# A nanobody against RNA pyrophosphohydrolase

The starting design is a nanobody that sits against RNA pyrophosphohydrolase from Pseudomonadota, laying its framework along a target helix while CDR3 reaches a neighboring loop and strand. All structures and binding outcomes here are computed, with no experiment behind them.

Target: MSQTDITLPYRPCVGIVLINRDGLVWSGHRVMGDLPPDAPRWQLPQGGIDTGEVPETAARRELAEETGVTKARVIYEIPGWLTYDLPPELIGKALKGRFRGQRQKWFAMQFEGTDEDINISATEPKEFDDWTWRHLGECPDMVVDFKHDIYLSIAAQFAPFVASGNVRA

Starting nanobody: EVQLVESGGGLVQPGGSLTLSCAASGFTFSDATMAWYRQAPGKKRELVAGIRPDGLPNYMDSVKGRFTISRDNAKNSVYLQMNSLRAEDTAVYYCAAIDQSPVNRLYWGQGTLVTVSS

Predicted complex (target, then binder):
């Protein structure tokens, strides 16, 4: 079968680079779910945009649902949408079988709380079972292969905003 | 069709200098973020420097003060001036374009090898 289901739409989603005072970014370790046991499981917070929902509102909602964080200020929004395709073997399985991949709107947010404000069990079902602060430049290496280029892109585009101790308003 | 063609790589002694160039076509260059990435043997590709459409540059910490990224929108070109080169700068250097409209995509050149060795 030469089937890439090109007729399926992209799922509209948001992604968040949450930056702390040290210029590090929040990353989460995904619960296993449907992933193979050896799949890379780290990623930045992300989730779907509901019908009629403004992307910035979706970003704040997803951040709160996945990490418990509400004390965050948007400092940059990447112009345009970043898109990835699912590999053919995941079509029909991942993303509820309804999408060929995702189109993502990305935001950088300054974290204005402390680590005690982070609660990855804030909403069930959990998206993440562990978390850490890491350098933005490490993020492309932590994700599944089909997200690698998107993460290289967000690293380049958000690098101006994660300089240590130098986050702009 | 997007095309990115790097040039200027080569063999250089520690402490030396090289200028990398990248000629771009097939997209609206003045609207794109341009970047240089590098890949050392046995390592994954990493960001070295980027430059926004408005000319604002950024650098990884290990190259700040030694490397300068610049762009010439009239020539659809981006440059990386590399000074005070060190052995750890040895890598294949890739020009990249981030076309932001309406699908934000990352495009790659073929790479140019920089070797820093005595």
């Amino acid at each position: 079968m030469s089937q890439t289901d090109i007729t399926l739409p992209y799922r509209p989603c948001v992604g968040i680079v949450l930056i702390n005072r040290d210029g590090l970014v929040w990353s989460g370790h995904r619960v296993m779910g449907d992933l193979p046991p050896d799949a890379p499981r780290w990623q930045l917070p992300q989730g779907g945009i509901d019908t009629g929902e403004v992307p910035e509102t979706a970003a704040r909602r997803e951040l709160a649902e996945e990490t418990g964080v509400t004390k965050a200020r948007v400092i940059y929004e990447i112009p345009g949408w970043l898109t990835y395709d699912l590999p053919p073997e995941l079509i029909g399985k991942a993303l509820k079988g309804r999408f060929r991949g995702q189109r993502q709107k990305w935001f950088a947010m300054q974290f204005e709380g402390t680590d005690e404000d982070i609660n990855i069990s804030a909403t069930e079902p959990k998206e993440f079972d562990d978390w850490t602060w890491r350098h933005l430049g490490e993020c492309p290496d932590m994700v599944v292969d089909f997200k690698h280029d998107i993460y290289l892109s967000i690293a380049a585009q958000f690098a101006p905003f994660v300089a240590s101790g130098n986050v702009r308003a | 069709e997007v095309q990115l063609v790097e040039s200027g790589g080569g063999l250089v002694q520690p402490g030396g200098s090289l200028t990398l160039s990248c000629a771009a076509s097939g997209f609206t260059f003045s609207d794109a973020t341009m970047a240089w990435y590098r890949q050392a043997p046995g390592k994954k590709r990493e960001l070295v420097a980027g430059i926004r459409p408005d000319g604002l540059p950024n650098y990884m910490d290990s190259v700040k003060g030694r490397f300068t990224i610049s762009r010439d929108n009239a020539k659809n070109s981006v440059y990386l001036q590399m000074n005070s080169l060190r052995a750890e700068d040895t890598a294949v250097y890739y020009c990249a374009a981030i076309d932001q409209s309406p699908v934000n995509r990352l495009y790659w050149g073929q790479g140019t090898l920089v070797t820093v060795s005595s």

Numbering is sequential along each chain and follows no antibody scheme. The nanobody's Tyr37 and Trp108 rest on target Leu152, and its Leu47 on target Ala156. In CDR3, Ile98, Gln100 and Asn104 converge on target Gln157. Each step mutates the parent, the best design so far.

Step 1. Arg52→Lys/Pro102→Glu/Asn104→Pro alters CDR2 and CDR3. Arg52 grazes target Tyr76, and Pro102 grazes Gly80 and Trp81. Asn104 rests on target Leu82 and hydrogen-bonds to Gln157 and the backbones of Pro79 and Trp81. The combination is predicted to destabilize the complex greatly and is dropped. No reliable pose emerges. Proline lacks asparagine's hydrogen-bond donors, a plausible cause, though the three mutations are not separated here.

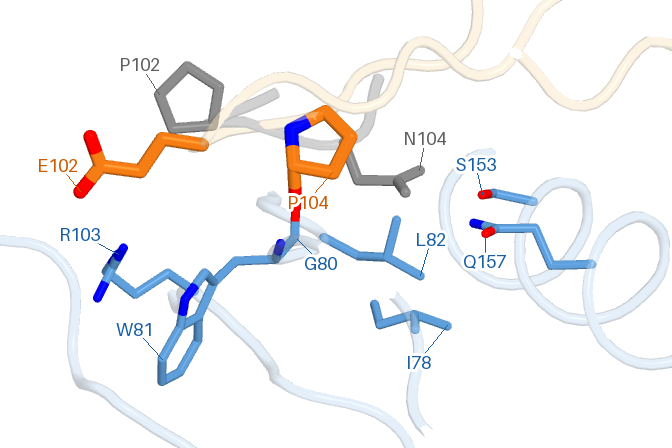
Asn104→Pro and Pro102→Glu near target Trp81, Leu82 and Gln157, with old side chains gray, new ones orange and target residues blue. Here and below, any dashes link polar atoms that lie close in one sampled model; the text goes by what most predictions agree on, which may be fewer bonds.

Step 2. Gln100→Arg replaces a CDR3 residue that lies against target Pro79 and hydrogen-bonds to Gln157. Predicted binding diminishes sharply, so the parent stays. The nanobody cannot be placed with confidence, and the longer, charged side chain may be hard to accommodate among this parent's other residues.

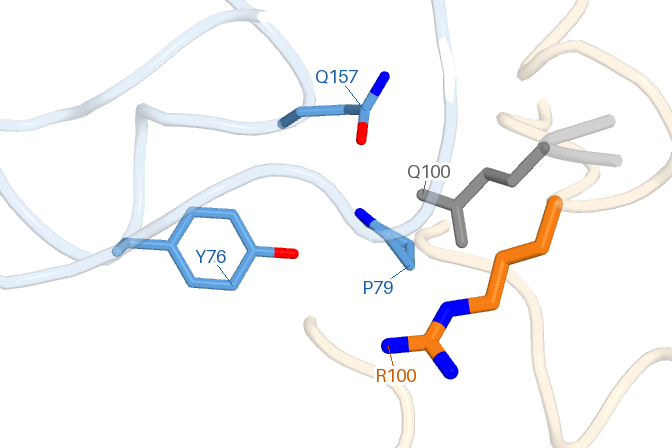
Gln100→Arg beside target Tyr76, Pro79 and Gln157.

Step 3. Asn58→Val changes a CDR2 residue resting on Ala159, in a helical part of the target. It is predicted to stabilize the complex and is carried forward. Valine touches the same alanine, whose methyl group probably favors a nonpolar neighbor over an amide.

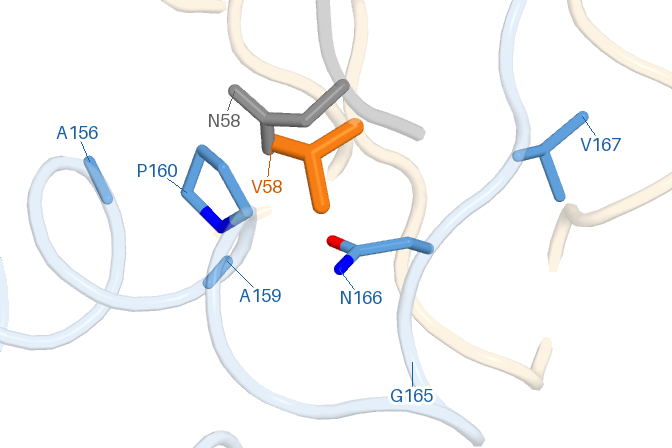
Asn58→Val near target Ala156, Ala159 and Pro160.

Step 4. Gln100→Arg is now made in the Val58 parent, removing the glutamine that meets target Pro79 and Gln157. It is predicted to destabilize the complex severely and is discarded. Again there is no dependable pose, so valine at 58 apparently does nothing to help this arginine fit.

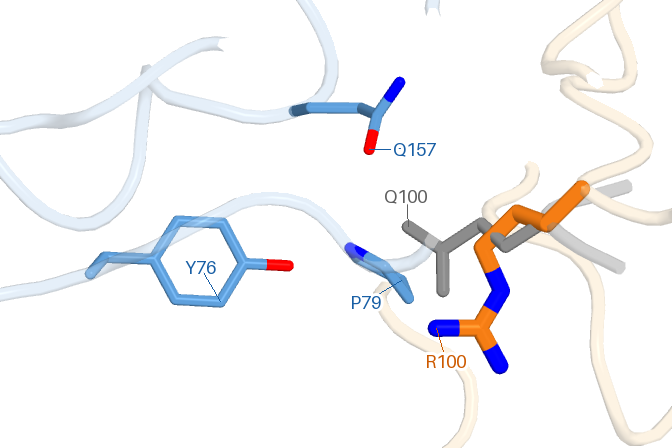
Gln100→Arg with target Tyr76, Pro79 and Gln157.

Step 5. Val58→Gly removes the side chain that sits on target Ala159. This is predicted to boost binding greatly, and the variant becomes the parent. Gly58 only skims target Ala159 and Pro160, but the nanobody's Arg52 now reaches target Phe161, and its framework Asp61 hydrogen-bonds to target His135. Losing bulk probably lets the surrounding surface settle closer.

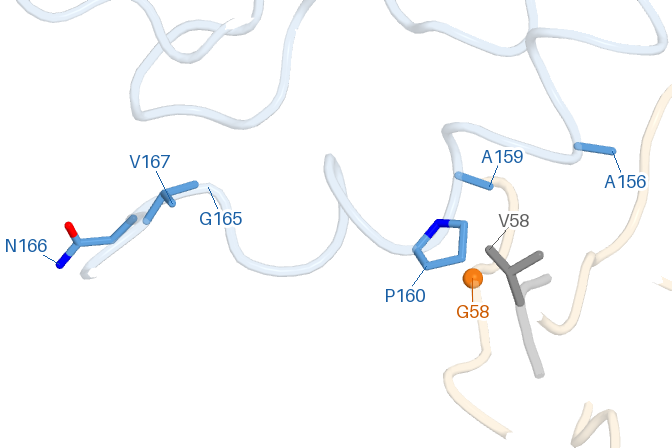
Val58→Gly facing target Ala156, Ala159 and Pro160.

Step 6. Pro102→Glu changes a CDR3 residue that, in this parent, shares a backbone hydrogen bond with target Trp81. Predicted binding is about the same, and proline is retained. The glutamate finds no steady partner. The nanobody's Asn104 trades its backbone-to-backbone bond with Trp81 for another hydrogen bond to that backbone, which may keep the loop anchored.

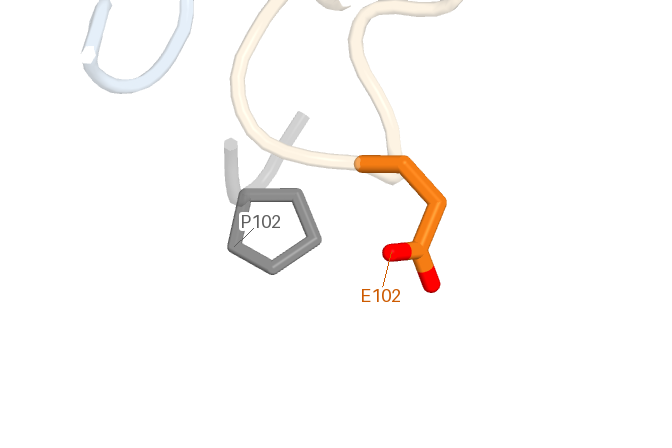
Pro102→Glu, with the old binder laid onto the new pose and no target residue near enough to draw.

Step 7. Ser101→His puts a ring at a CDR3 position with no lasting target contact. The predicted stability of the complex hardly moves, and the parent stands. Histidine does not engage the target either, which likely explains the indifference.

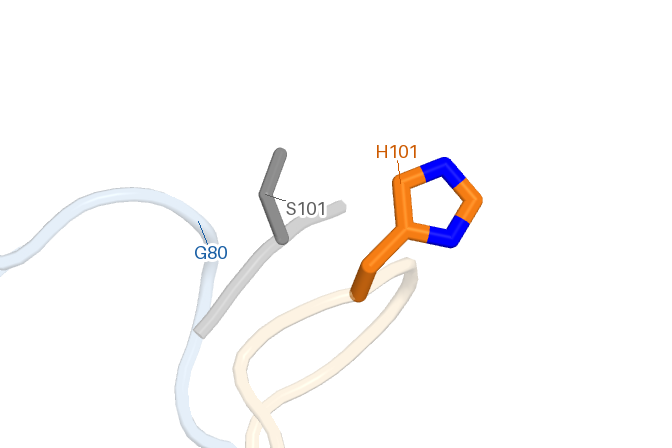
Ser101→His near target Gly80.

Step 8. Arg52→Phe replaces a CDR2 side chain lying against target Tyr76, Pro160 and Phe161. The mutation is predicted to leave binding essentially unchanged and is not kept. Phenylalanine holds those contacts and adds target Gln157 and Arg168. This largely nonpolar patch seems not to need a positive charge, yet the wider contact brings no evident benefit.

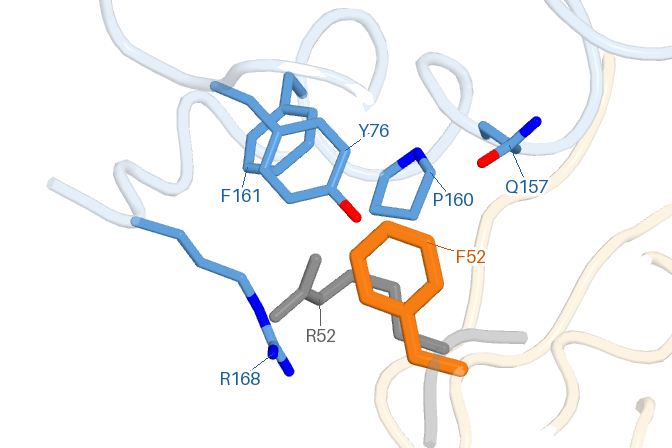
Arg52→Phe among target Tyr76, Gln157, Pro160, Phe161 and Arg168.

Step 9. Arg52→Phe/Gly58→Met/Gln100→Thr changes the arginine on target Tyr76, Pro160 and Phe161, the glycine beside Ala159 and Pro160, and the glutamine on Pro79 and Gln157. Together they are predicted to diminish binding greatly, and none is kept. Met58 presses on target Ala156 and Pro160, Phe52 meets only Pro160 and Arg168, and Thr100 keeps Pro79 but loses Gln157. The nanobody's Leu56, Asp61 and Pro102 also lose their contacts. Since Phe52 alone is neutral, the likely causes are methionine propping the surfaces apart, threonine falling short of Gln157, or both.

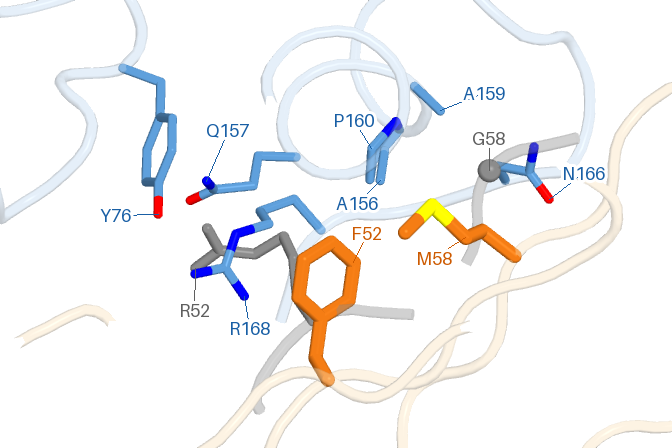
Arg52→Phe and Gly58→Met near target Tyr76, Ala156, Pro160 and Arg168.

Step 10. Leu56→Ile reshapes a CDR2 side chain resting on target Pro160. The complex is predicted to be about as stable as before, so leucine stays. Isoleucine only brushes the proline, suggesting that this contact can loosen at little cost.

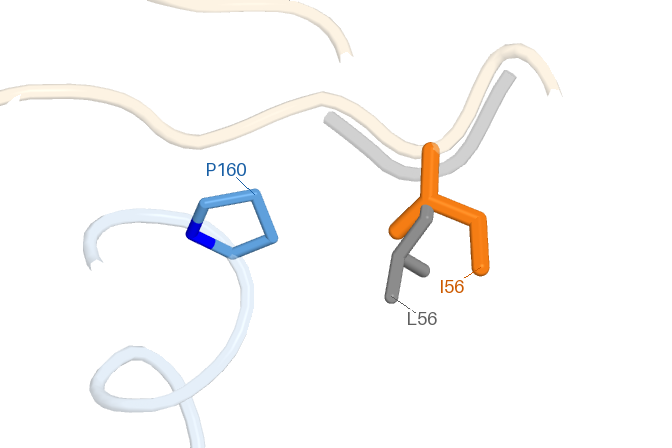
Leu56→Ile beside target Pro160.

Step 11. Gly58→Leu adds a branched side chain where glycine lightly touches target Ala159 and Pro160. A large destabilization of the complex is predicted, and the parent is unchanged. With no trustworthy pose, the reason is uncertain, but leucine probably obstructs the close approach that glycine allows.

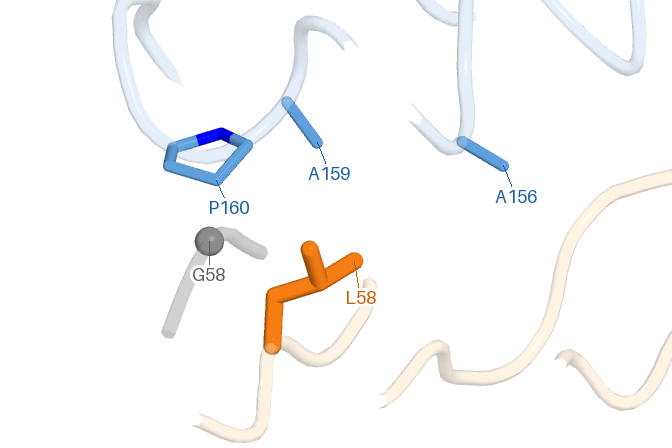
Gly58→Leu opposite target Ala156, Ala159 and Pro160.

Step 12. Gly58→Ala adds a methyl group at the same spot, next to target Ala159 and Pro160. Predicted binding holds roughly level, and glycine remains. Alanine nestles against both residues, so there appears to be room for a methyl group but little more.

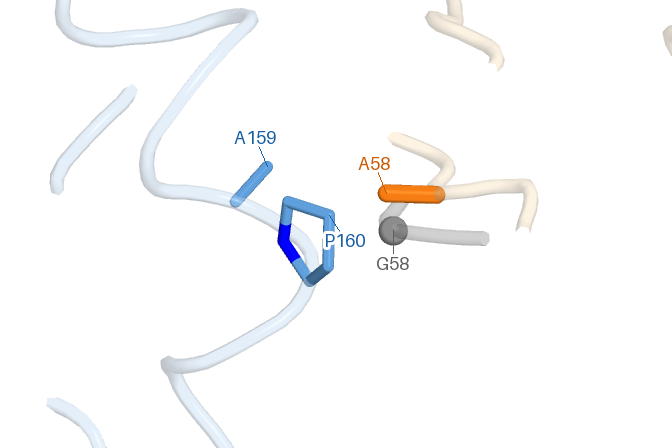
Gly58→Ala next to target Ala159 and Pro160.

Step 13. Thr33→Val/Arg52→Leu/Gln100→Arg spans all three CDRs. Thr33 lies on target Gln157, and Arg52 on Tyr76, Pro160 and Phe161. Gln100 touches target Pro79 and hydrogen-bonds to Gln157. The set is predicted to stabilize the complex and becomes the parent. Val33 keeps the Gln157 contact, while Leu52 covers the old arginine's patch plus Gln157. Arg100 rests on target Pro79 and hydrogen-bonds to both Tyr76 and Gln157, and the nanobody's Asp54 gains a salt bridge with target Arg168. Positions 52 and 100 both border Tyr76, so removing Arg52 may relieve crowding or charge repulsion that hindered Arg100 in steps 2 and 4. Those variants also lack Val33 and Gly58, however, so no single mutation can take the credit.

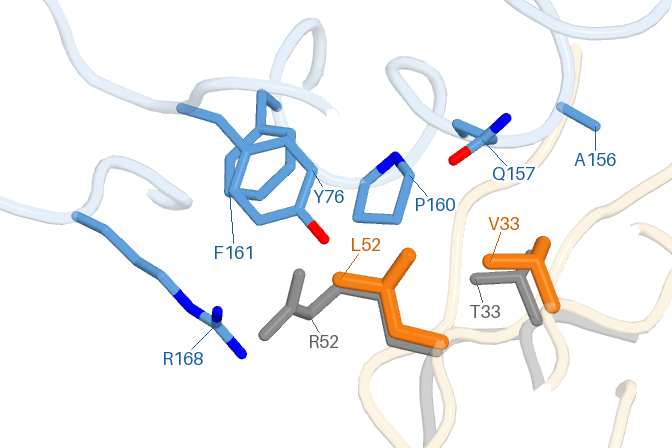
Arg52→Leu and Thr33→Val near target Tyr76, Gln157, Pro160 and Phe161.

Step 14. Pro57→Trp enlarges a CDR2 residue that just reaches target Pro160. No appreciable change in binding is predicted, and the mutation is left out. Tryptophan makes only glancing contact with target Pro160 and Asn166, probably burying too little of its ring to matter.

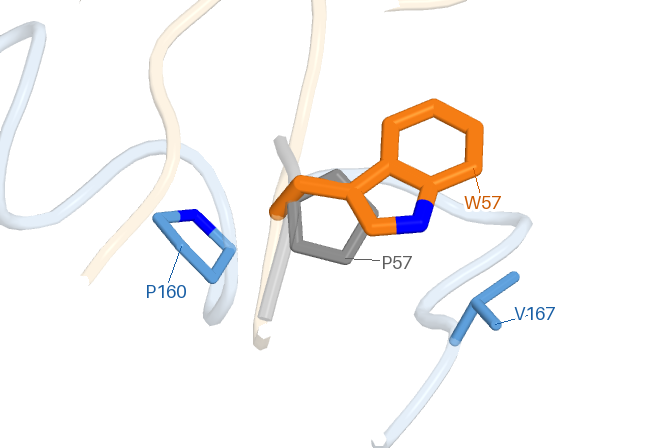
Pro57→Trp near target Pro160 and Val167.

Step 15. Ile98→Ser shortens a CDR3 side chain seated on target Ser153 and Gln157. It is predicted to diminish binding steeply, and isoleucine stays. Ser98 hydrogen-bonds to target Ser153, which the nanobody's Leu106 now also touches. However, Arg100 loses its bond to target Tyr76, and Pro102 and Asn104 lose their backbone pairing with target Trp81. Isoleucine's bulk likely braces CDR3 in a way that one new hydrogen bond cannot replace.

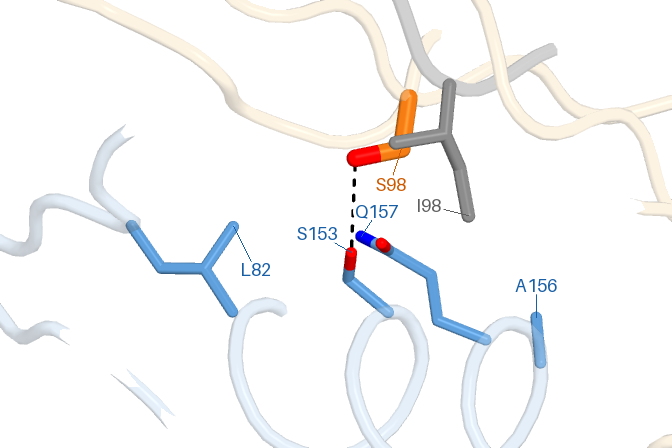
Ile98→Ser among target Leu82, Ser153, Ala156 and Gln157.

The best design overall comes from step 13. It differs from the start by Thr33→Val/Arg52→Leu/Asn58→Gly/Gln100→Arg and is predicted to bind far better, with a confidently modelled interface.

Final nanobody: EVQLVESGGGLVQPGGSLTLSCAASGFTFSDAVMAWYRQAPGKKRELVAGILPDGLPGYMDSVKGRFTISRDNAKNSVYLQMNSLRAEDTAVYYCAAIDRSPVNRLYWGQGTLVTVSS

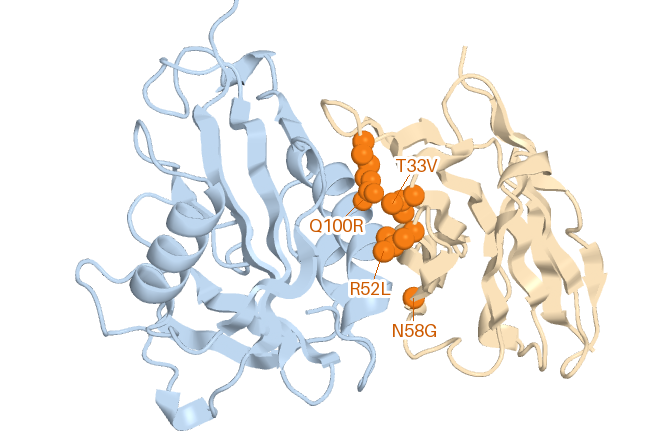
The final complex, with the target pale blue, the nanobody pale orange and side chains that differ from the start as orange spheres.

The predictions favor a binder that covers the target's helix with nonpolar side chains and surrounds its Gln157. Framework Tyr37, Leu47 and Trp108 cover target Leu152, Ala155 and Ala156, although no step varies them. In CDR3, the favored arrangement has hydrophobic bulk at 98, a long hydrogen-bonding side chain at 100, and Asn104 bonded to target Gln157 and the backbones of Pro79 and Trp81. In CDR2, it has glycine or alanine at 58 and a side chain at 52 that can cover target Tyr76, Pro160 and Phe161. Arginine at 100 is favored in the company of Val33, Leu52 and Gly58, while the single substitutions tried at 56, 57, 101 and 102 make little difference. The predictions argue against a large residue at 58, a small polar one at 98, Arg100 in otherwise nearly unchanged starting surroundings and, less certainly, proline at 104.